# Mutating a minibinder against DnrO

The target is the DnrO protein from Alphaproteobacteria.

Target sequence: MTALALCLVLGQPALAAGPHAHEGPTATTRPQLDHGKKWPTDDVLRRGMNDISLAMRQSLGPIHSNVFTSARYEALAARIQAQVDDVVGNCKLPEQADQQLHLVLEQIIDGAARMKSGTGRDEGAIKIVRALAQYGEYFDHAGWQPLKH

Starting binder sequence: GELERRRERLVGSFRDAVVERFRRLGLEEGARLVERAISEDVAAQLDALEEYFRAVADRSGSRRAWIALYYFLRAHRLFRFGMEELEEEERRRR

Modelled complex:
């Protein structure tokens, strides 16, 4: 039912001039600010995102040097997945902030699943780095430091 | 054989990750949809269910619907990439 309906024109007609509200895109892939301001965070969210960022910071050098083993990718994916589960189950944000957070978390779990798979593990890591950059742009997290290559 | 057992484990892992969680969230209809999907053409059915659960979460806006979507997406990504790896290995063995 839903799958067949989706092959209908939810595709972009938006080549012409780059108008904004063509077809409602599927679930937005990019968060929005709260009227120009970053969304609030709580302690649970900040701790979880700090651990994910630390895990990536510790791993990116070996990943870029192509010496990060498959076992290391699987362990990294498991660590990140556990933190996202904890955030989802325990953070307490206002409803709109929570909805915006899920857009970021979706990208992180996609990247973690890719890192755990046998193909494209480095692409999974890159997706997580991008998702963490989005988190810092849209969420008010004191002390947040962007990852560097 | 070995590849068939791995495929069965991937399906089983997906079921275990989603169905019981949906039932604990009180989402019995969602759990039944997932069970039906995994008994048929799993890959195509799960793509369709992802779109469905996303639409439900978007329309309702409820935390419960978003948590359900999260657990579905988490399990679905692991399943999809696990199947991709298995299919690639099958091609190599031919």
């Amino acid at each position: 039912m839903t799958a067949l309906a989706l092959c209908l024109v939810l595709g972009q007609p938006a080549l012409a001039a780059g108008p904004h509200a063509h077809e409602g895109p599927t679930a937005t892939t990019r968060p929005q600010l709260d009227h120009g301001k970053k969304w609030p965070t709580d302690d649970v969210l900040r701790r979880g995102m700090n651990d994910i960022s630390l895990a990536m910071r510790q791993s990116l050098g070996p990943i870029h040097s192509n010496v990060f083993t498959s076992a290391r990718y699987e362990a990294l994916a498991a660590r990140i997945q556990a933190q996202v589960d904890d955030v989802v189950g325990n953070c307490k944000l206002p409803e709109q902030a929570d909805q915006q957070l899920h857009l970021v978390l979706e990208q992180i779990i996609d990247g973690a699943a890719r890192m755990k798979s046998g193909t494209g593990r480095d692409e999974g890591a890159i997706k997580i780095v991008r998702a963490l950059a989005q988190y810092g742009e849209y969420f008010d997290h004191a002390g947040w430091q962007p990852l560097k290559h | 054989g070995e590849l068939e057992r791995r495929r069965e484990r991937l399906v089983g892992s997906f079921r275990d990750a989603v169905v019981e969680r949906f039932r604990r969230l009180g989402l019995e209809e969602g759990a039944r949809l997932v069970e039906r999907a995994i008994s048929e053409d799993v890959a195509a059915q799960l793509d369709a269910l992802e779109e469905y659960f996303r639409a439900v979460a978007d329309r309702s806006g409820s935390r419960r619907a978003w948590i359900a979507l999260y657990y579905f997406l988490r399990a679905h990504r692991l399943f999809r990439f696990g199947m991709e790896e298995l299919e690639e290995e099958e091609r190599r063995r031919r």

Every structure and binding outcome described here is computed rather than measured.

## The contacts along binder helix 4

The first variant carries Glu51→Phe and Arg74→Ser, and in the prediction it appears to compromise binding severely. Position 51, on helix 3, makes no lasting contact with either side chain. Arg74, on helix 4, lies against the target's Gln81 and forms a salt bridge with its Asp85. Serine hydrogen-bonds to Gln81 but cannot replace the charge, and as the pose shifts, binder Trp66 leaves the target's Gln99. The lost bridge is the likelier cause, and the starting design remains the reference.

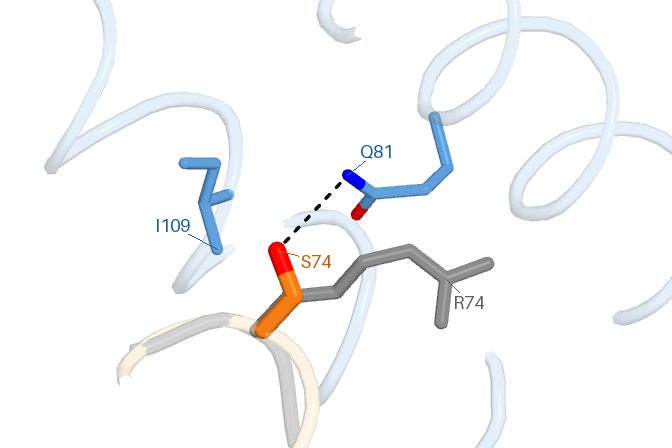
Arg74→Ser near target Gln81 and Ile109, with the old side chain gray, the new one orange and target residues blue. Throughout, dashed lines are the polar contacts of just the one model drawn; the text follows the consensus of the predictions, so the two can differ.

Were the binder to take on Ser62→Asp and Arg63→Leu, the predicted result would be a large loss of binding. Ser62, in the loop before helix 4, only grazes the target's Glu95. Arg63 does much more, hydrogen-bonding to the target backbone at Val88 and Cys91 and pairing with Asp98. The variant has no reliable pose. Leucine cannot make those polar bonds, and aspartate adds negative charge near an acidic patch, so either could contribute.

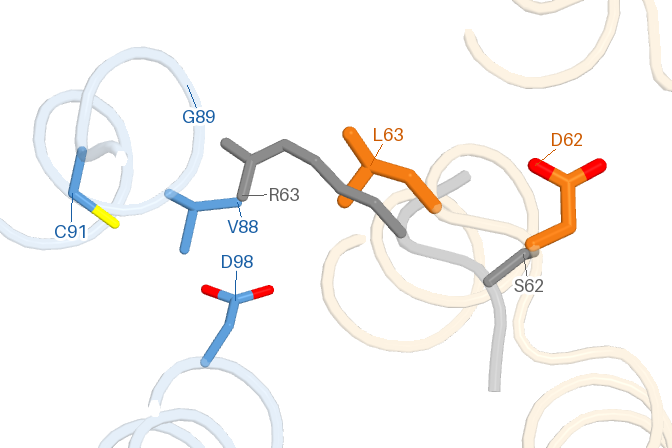
Arg63→Leu and Ser62→Asp overlaid on the reference pose, with target Val88, Gly89, Cys91 and Asp98.

Gly12→Ala with Phe81→Tyr seems to enhance predicted affinity, and this variant becomes the reference. Position 12 stays clear of the target, though alanine may steady helix 1. Phe81 rests on the target's Ala113, Arg114 and Ser117. In a shifted pose, tyrosine keeps the packing on Ala113 and Arg114, and also lies against Asp110 and hydrogen-bonds to it. A hydroxyl suits a ring sitting beside a carboxylate, but the two mutations are not tested apart.

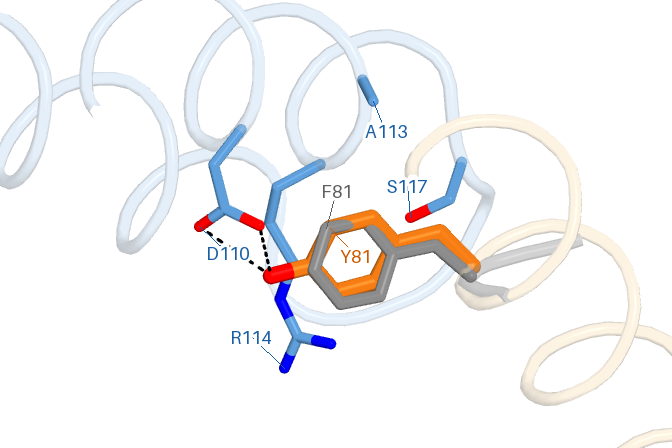
Phe81→Tyr among target Asp110, Ala113, Arg114 and Ser117.

The computed binding call for Tyr70→Thr with Tyr81→Arg is a heavy loss. Tyr70, in the middle of helix 4, covers the target's Val84, Val88 and Ile109 and hydrogen-bonds to both the side chain and backbone of Asp85. Threonine is probably too short to do the same, while arginine at 81 trades a ring for a positive charge near the target's Arg114. No dependable pose emerges, and the reference stands.

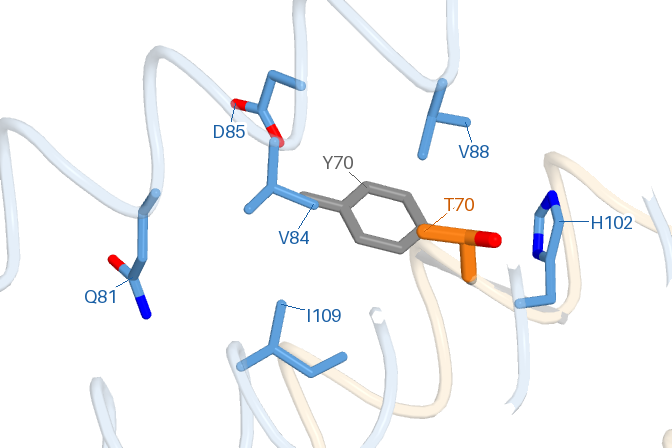
Tyr70→Thr overlaid on the reference pose, with target Gln81, Val84, Asp85, Val88, His102 and Ile109.

The predicted verdict on Ala43→Val with Arg77→Leu is improved binding, and both are carried forward. Position 43, on helix 3, is away from the interface. Arg77 gives up salt bridges to the target's Glu106 and Asp110, and leucine packs against Ile109 and Asp110 instead. With the accompanying shift, binder Leu73 also reaches Ile109 and Tyr70 hydrogen-bonds to the target's Gln81, although binder Glu84 loses its bridge to Arg114. Better nonpolar cover of Ile109 may outweigh the lost charge pairs, but Val43 could also contribute.

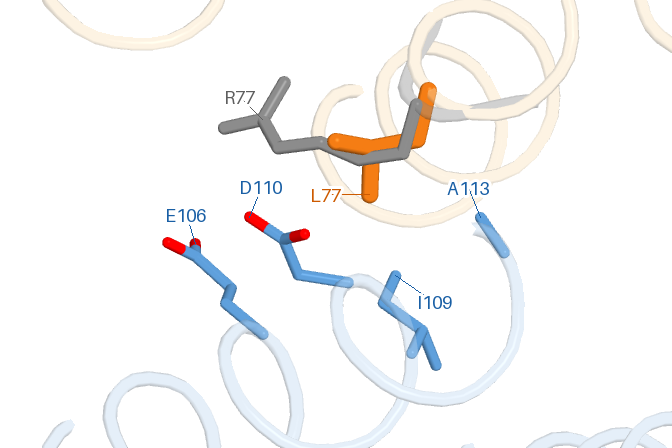
Arg77→Leu beside target Glu106, Ile109, Asp110 and Ala113.

## Around the target's Glu106 and Ile109

For this binder, Arg54→His with Glu85→Asp is predicted to be about binding-neutral, so neither is kept. Arg54 reaches from helix 3 to form a salt bridge with the target's Glu106, which histidine merely brushes. At binder position 85, aspartate preserves the hydrogen bond to the target's Gly118 backbone and adds packing on Ser117. Binder Glu84 also recovers its bridge to Arg114. The Arg54 bridge therefore looks dispensable, at least with these compensations.

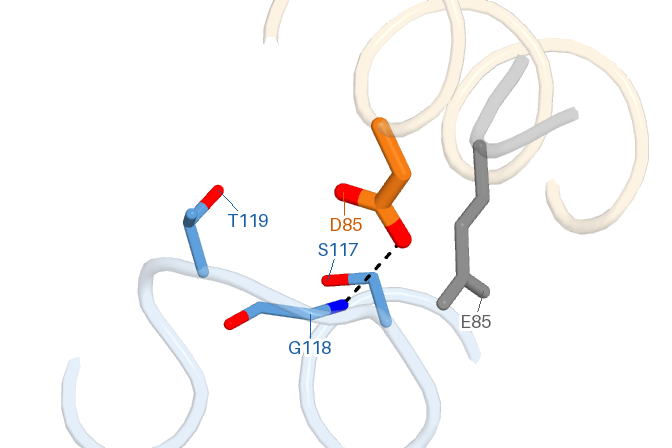
Binder Glu85→Asp next to target Ser117, Gly118 and Thr119.

In the modelling, Leu69→Phe with Leu73→Asp appears to compromise binding badly. Leu69 hardly meets the target's Glu106, whereas Leu73 packs against both Glu106 and Ile109. The variant cannot be placed with confidence. An aspartate at 73 would face a like charge and a hydrophobic side chain, a plausible reason for the loss, though the bulkier Phe69 may add to it.

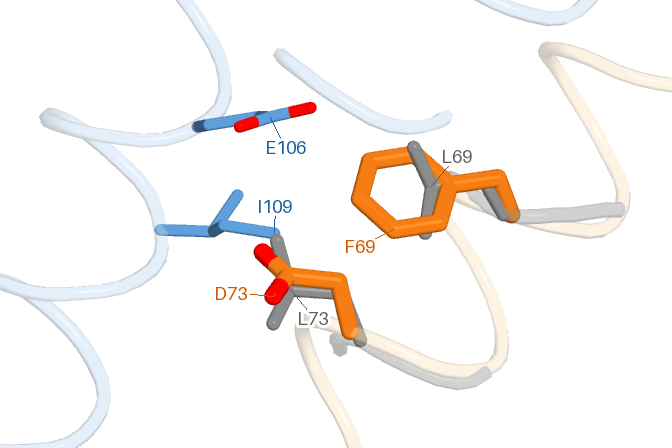
Leu73→Asp and Leu69→Phe overlaid on the reference pose, with target Glu106 and Ile109.

Were the binder to adopt Arg54→Thr and Tyr70→Met, the expected result would be a loss of binding. Thr54 touches the target's His20 instead of pairing with Glu106. Met70 still packs on the target's Val88 and Ile109 and reaches His102, but it loses Val84 and the hydrogen bonds to Gln81 and Asp85. Since histidine was tolerated at 54, suspicion falls mainly on position 70, where methionine supplies only the greasy part of what tyrosine offers.

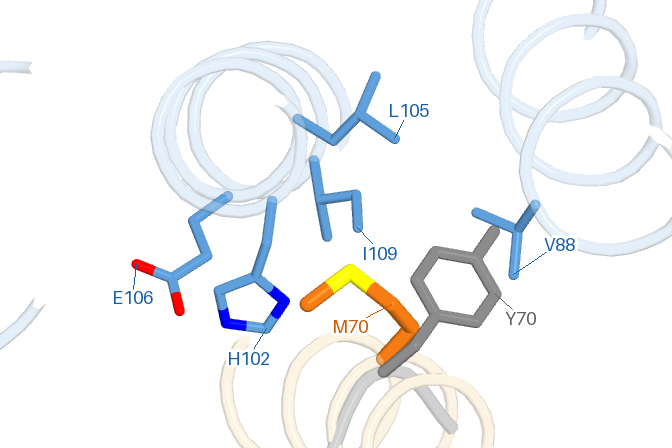
Tyr70→Met among target Val88, His102, Leu105, Glu106 and Ile109.

## The surface by the target's Asp85 and Val88

Tyr70→Gly with Tyr71→Trp seems to diminish predicted affinity sharply. Glycine removes the side chain that spans the target's Val84, Val88 and Ile109 and bonds to Gln81 and Asp85, and it also tends to weaken helices. Tyr71 only skims Asp85, so a larger ring there is probably badly placed to compensate. The prediction settles on no clear pose.

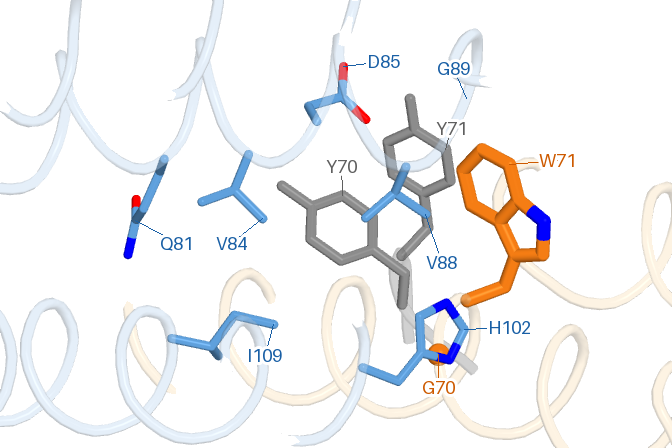
Tyr70→Gly and Tyr71→Trp with target Gln81, Val84, Asp85, Val88, Gly89, His102 and Ile109.

The modelled call for Ile67→Trp with Tyr70→Leu is a large loss of binding. Ile67 just reaches the target's Val88, while tryptophan packs against it and hydrogen-bonds to its backbone. Leu70 contacts the target's Val88, His102, Glu106 and Ile109 but has none of tyrosine's hydrogen bonds. The binder shifts, breaking the bridge from its Arg74 to the target's Asp85. New packing apparently does not make up for the lost polar anchoring.

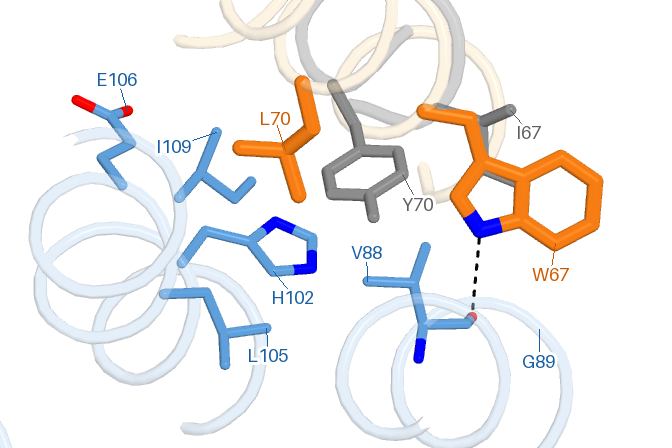
Tyr70→Leu and Ile67→Trp with target Val88, Gly89, His102, Leu105, Glu106 and Ile109.

The computed verdict on Arg54→Glu with Tyr71→Leu is greatly reduced binding. Neither new side chain holds a contact, so the bridge to the target's Glu106 and the light touch on its Asp85 both go. Binder Glu85 also loses its bond to the target's Gly118 backbone as the pose moves. Given the tolerance for histidine at 54, repulsion between the new glutamate and Glu106 is a better guess than the missing bridge alone.

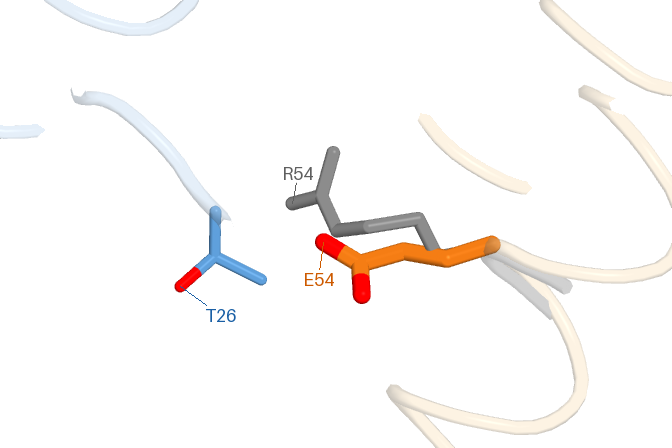
Arg54→Glu with target Thr26.

For this binder, Ile67→Met with Arg74→Lys is predicted to leave binding about where it was, and the reference is retained. Methionine, like isoleucine, only grazes the target's Val88. Lysine gives up arginine's packing on the target's Gln81 and Asp85 but keeps the salt bridge to Asp85. Set beside the serine variant, this suggests that positive charge matters more at 74 than the exact shape of the side chain.

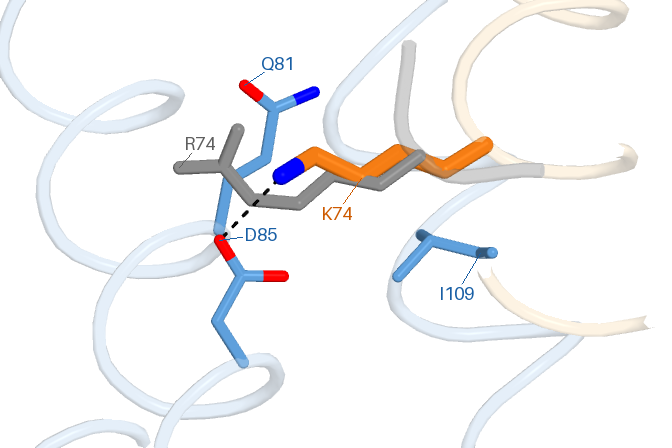
Arg74→Lys near target Gln81, Asp85 and Ile109.

By the prediction, Tyr70→Glu with Leu77→Asn appears to compromise binding drastically. The binder adopts a different pose, in which Glu70 touches the target's Ile109 but sits close to the like charge of Glu106, without tyrosine's hydrogen bonds. Asn77 loses leucine's packing on Ile109 and Asp110 and finds no replacement. Both mutations put polar groups over a hydrophobic patch, which probably suits it poorly.

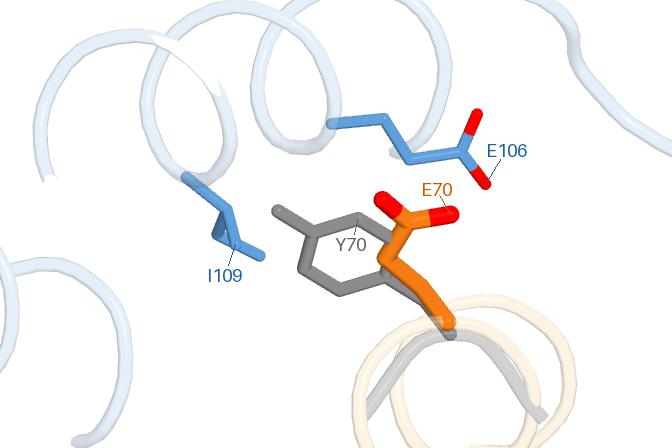
Tyr70→Glu beside target Glu106 and Ile109.

## The ends of the contact face and the supporting helices

Were the binder to take on Tyr71→Leu and Glu85→Lys, the predicted result would be essentially no change in binding, and neither is adopted. Leu71 again makes no contact. Lys85 loses the hydrogen bond to the target's Gly118 backbone and only brushes Ser117 and Thr119, so that bond seems expendable. The tolerance of Leu71 here also points to Glu54 as the problem in their earlier pairing.

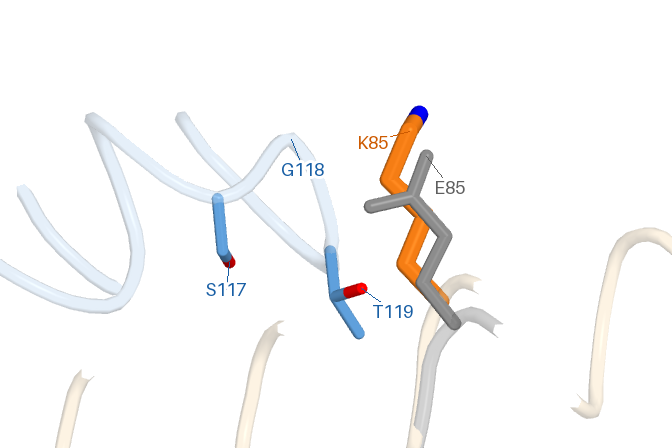
Glu85→Lys near target Ser117, Gly118 and Thr119.

Arg63→Ile with Glu88→Asp seems to diminish modelled affinity steeply. Binder position 88 gives up only a faint contact with the target's Thr119. Ile63 loses arginine's bond to the target's Val88 backbone and its bridge to Asp98. In a different pose, it packs among Val88, Asp98, Leu101, His102 and Leu105, with its own backbone bonding to Asp98. As the leucine variant also suggests, a hydrophobic residue seems a poor substitute for the arginine's polar bonds.

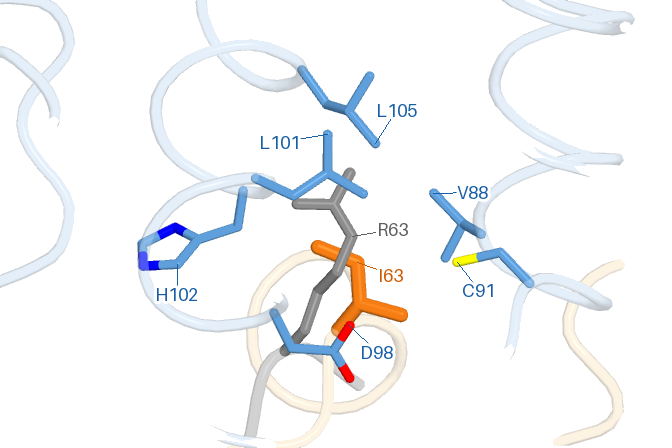
Arg63→Ile among target Val88, Cys91, Asp98, Leu101, His102 and Leu105.

The predicted binding call for Trp66→Arg with Leu77→Arg is no real change, so the reference stays. Arg66 retains tryptophan's packing on the target's Gln99 and His102 and adds salt bridges to Glu95 and Asp98, though binder Arg63 loses its own bridge to Asp98. Arg77 touches Asp110 without regaining its original salt bridges, and both it and binder Leu73 miss Ile109. Gains at 66 may be offsetting losses around 77.

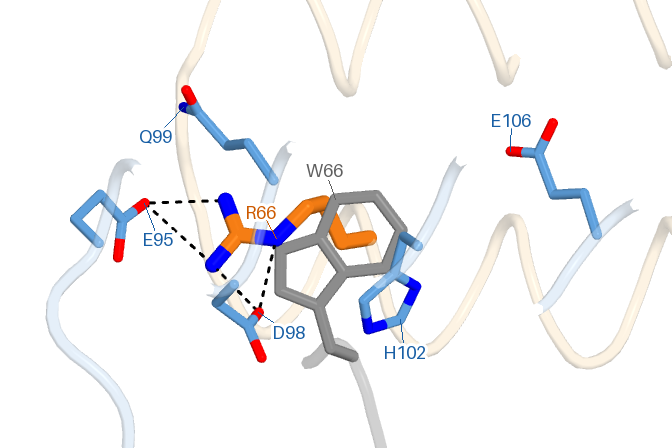
Trp66→Arg with target Glu95, Asp98, Gln99, His102 and Glu106.

The modelled verdict on Trp66→Asn with Tyr81→Trp is much reduced binding, with no trustworthy pose. Asparagine is probably too short to cover the target's Gln99 and His102 as tryptophan or arginine can. At 81, tryptophan lacks the hydroxyl that bonds to the target's Asp110 and may fit awkwardly against Ala113, Arg114 and Ser117. Either mutation could be responsible.

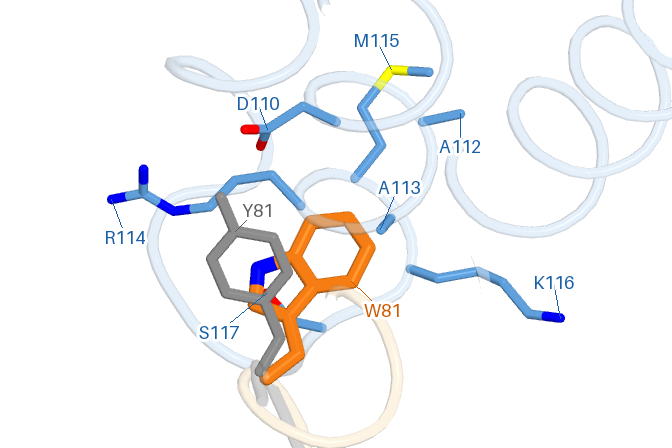
Tyr81→Trp overlaid on the reference pose, with target Asp110 and the stretch from Ala112 to Ser117.

For this binder, Gly30→His with Gln45→Ser is predicted to help binding, and the variant becomes the reference. Neither position 30 on helix 2 nor position 45 on helix 3 holds a contact with the target, before or after. The pose shifts, but the contacts do not explain the gain.

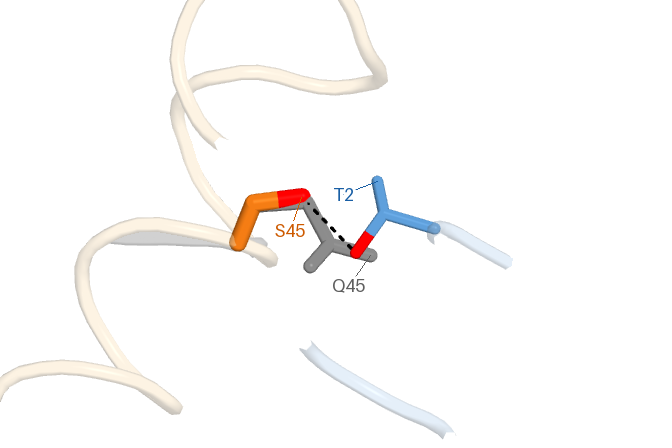
Gln45→Ser with target Thr2.

## The whole interface

That reference is the best design overall, with a confidently modelled interface and much better predicted binding than the start. It carries Gly12→Ala, Gly30→His, Ala43→Val, Gln45→Ser, Arg77→Leu and Phe81→Tyr.

Final binder sequence: GELERRRERLVASFRDAVVERFRRLGLEEHARLVERAISEDVVASLDALEEYFRAVADRSGSRRAWIALYYFLRAHLLFRYGMEELEEEERRRR

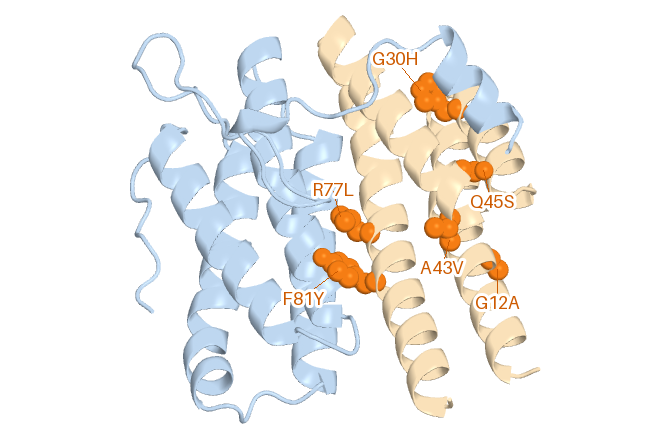
The final complex, with the target pale blue, the binder pale orange and side chains that differ from the start as orange spheres.

The predictions favor a binder whose helix 4 covers the target's nonpolar patch while bonding to the acidic residues around it. At the center they favor tyrosine at 70, packing on the target's Val84, Val88 and Ile109 and hydrogen-bonding to Gln81 and Asp85. Flanking it, they favor arginine at 63 for the target's Asp98 and nearby backbone, and arginine or lysine at 74 for Asp85.

Position 66 seems to need a large side chain, tryptophan or arginine, across the target's Gln99 and His102. The best design also has leucines at 73 and 77, along the target's Glu106, Ile109 and Asp110, and tyrosine at 81, lying on Ala113 and Arg114 and bonding to Asp110. Binder positions 71 and 85 look more permissive.

The predictions argue against acidic residues at 54, 70 or 73, within reach of the target's Glu106. They also disfavor hydrophobic replacements for Arg63, short side chains at 66 or 74, and every tested substitute for Tyr70. Because the mutations come in pairs, these preferences remain inferences about individual positions.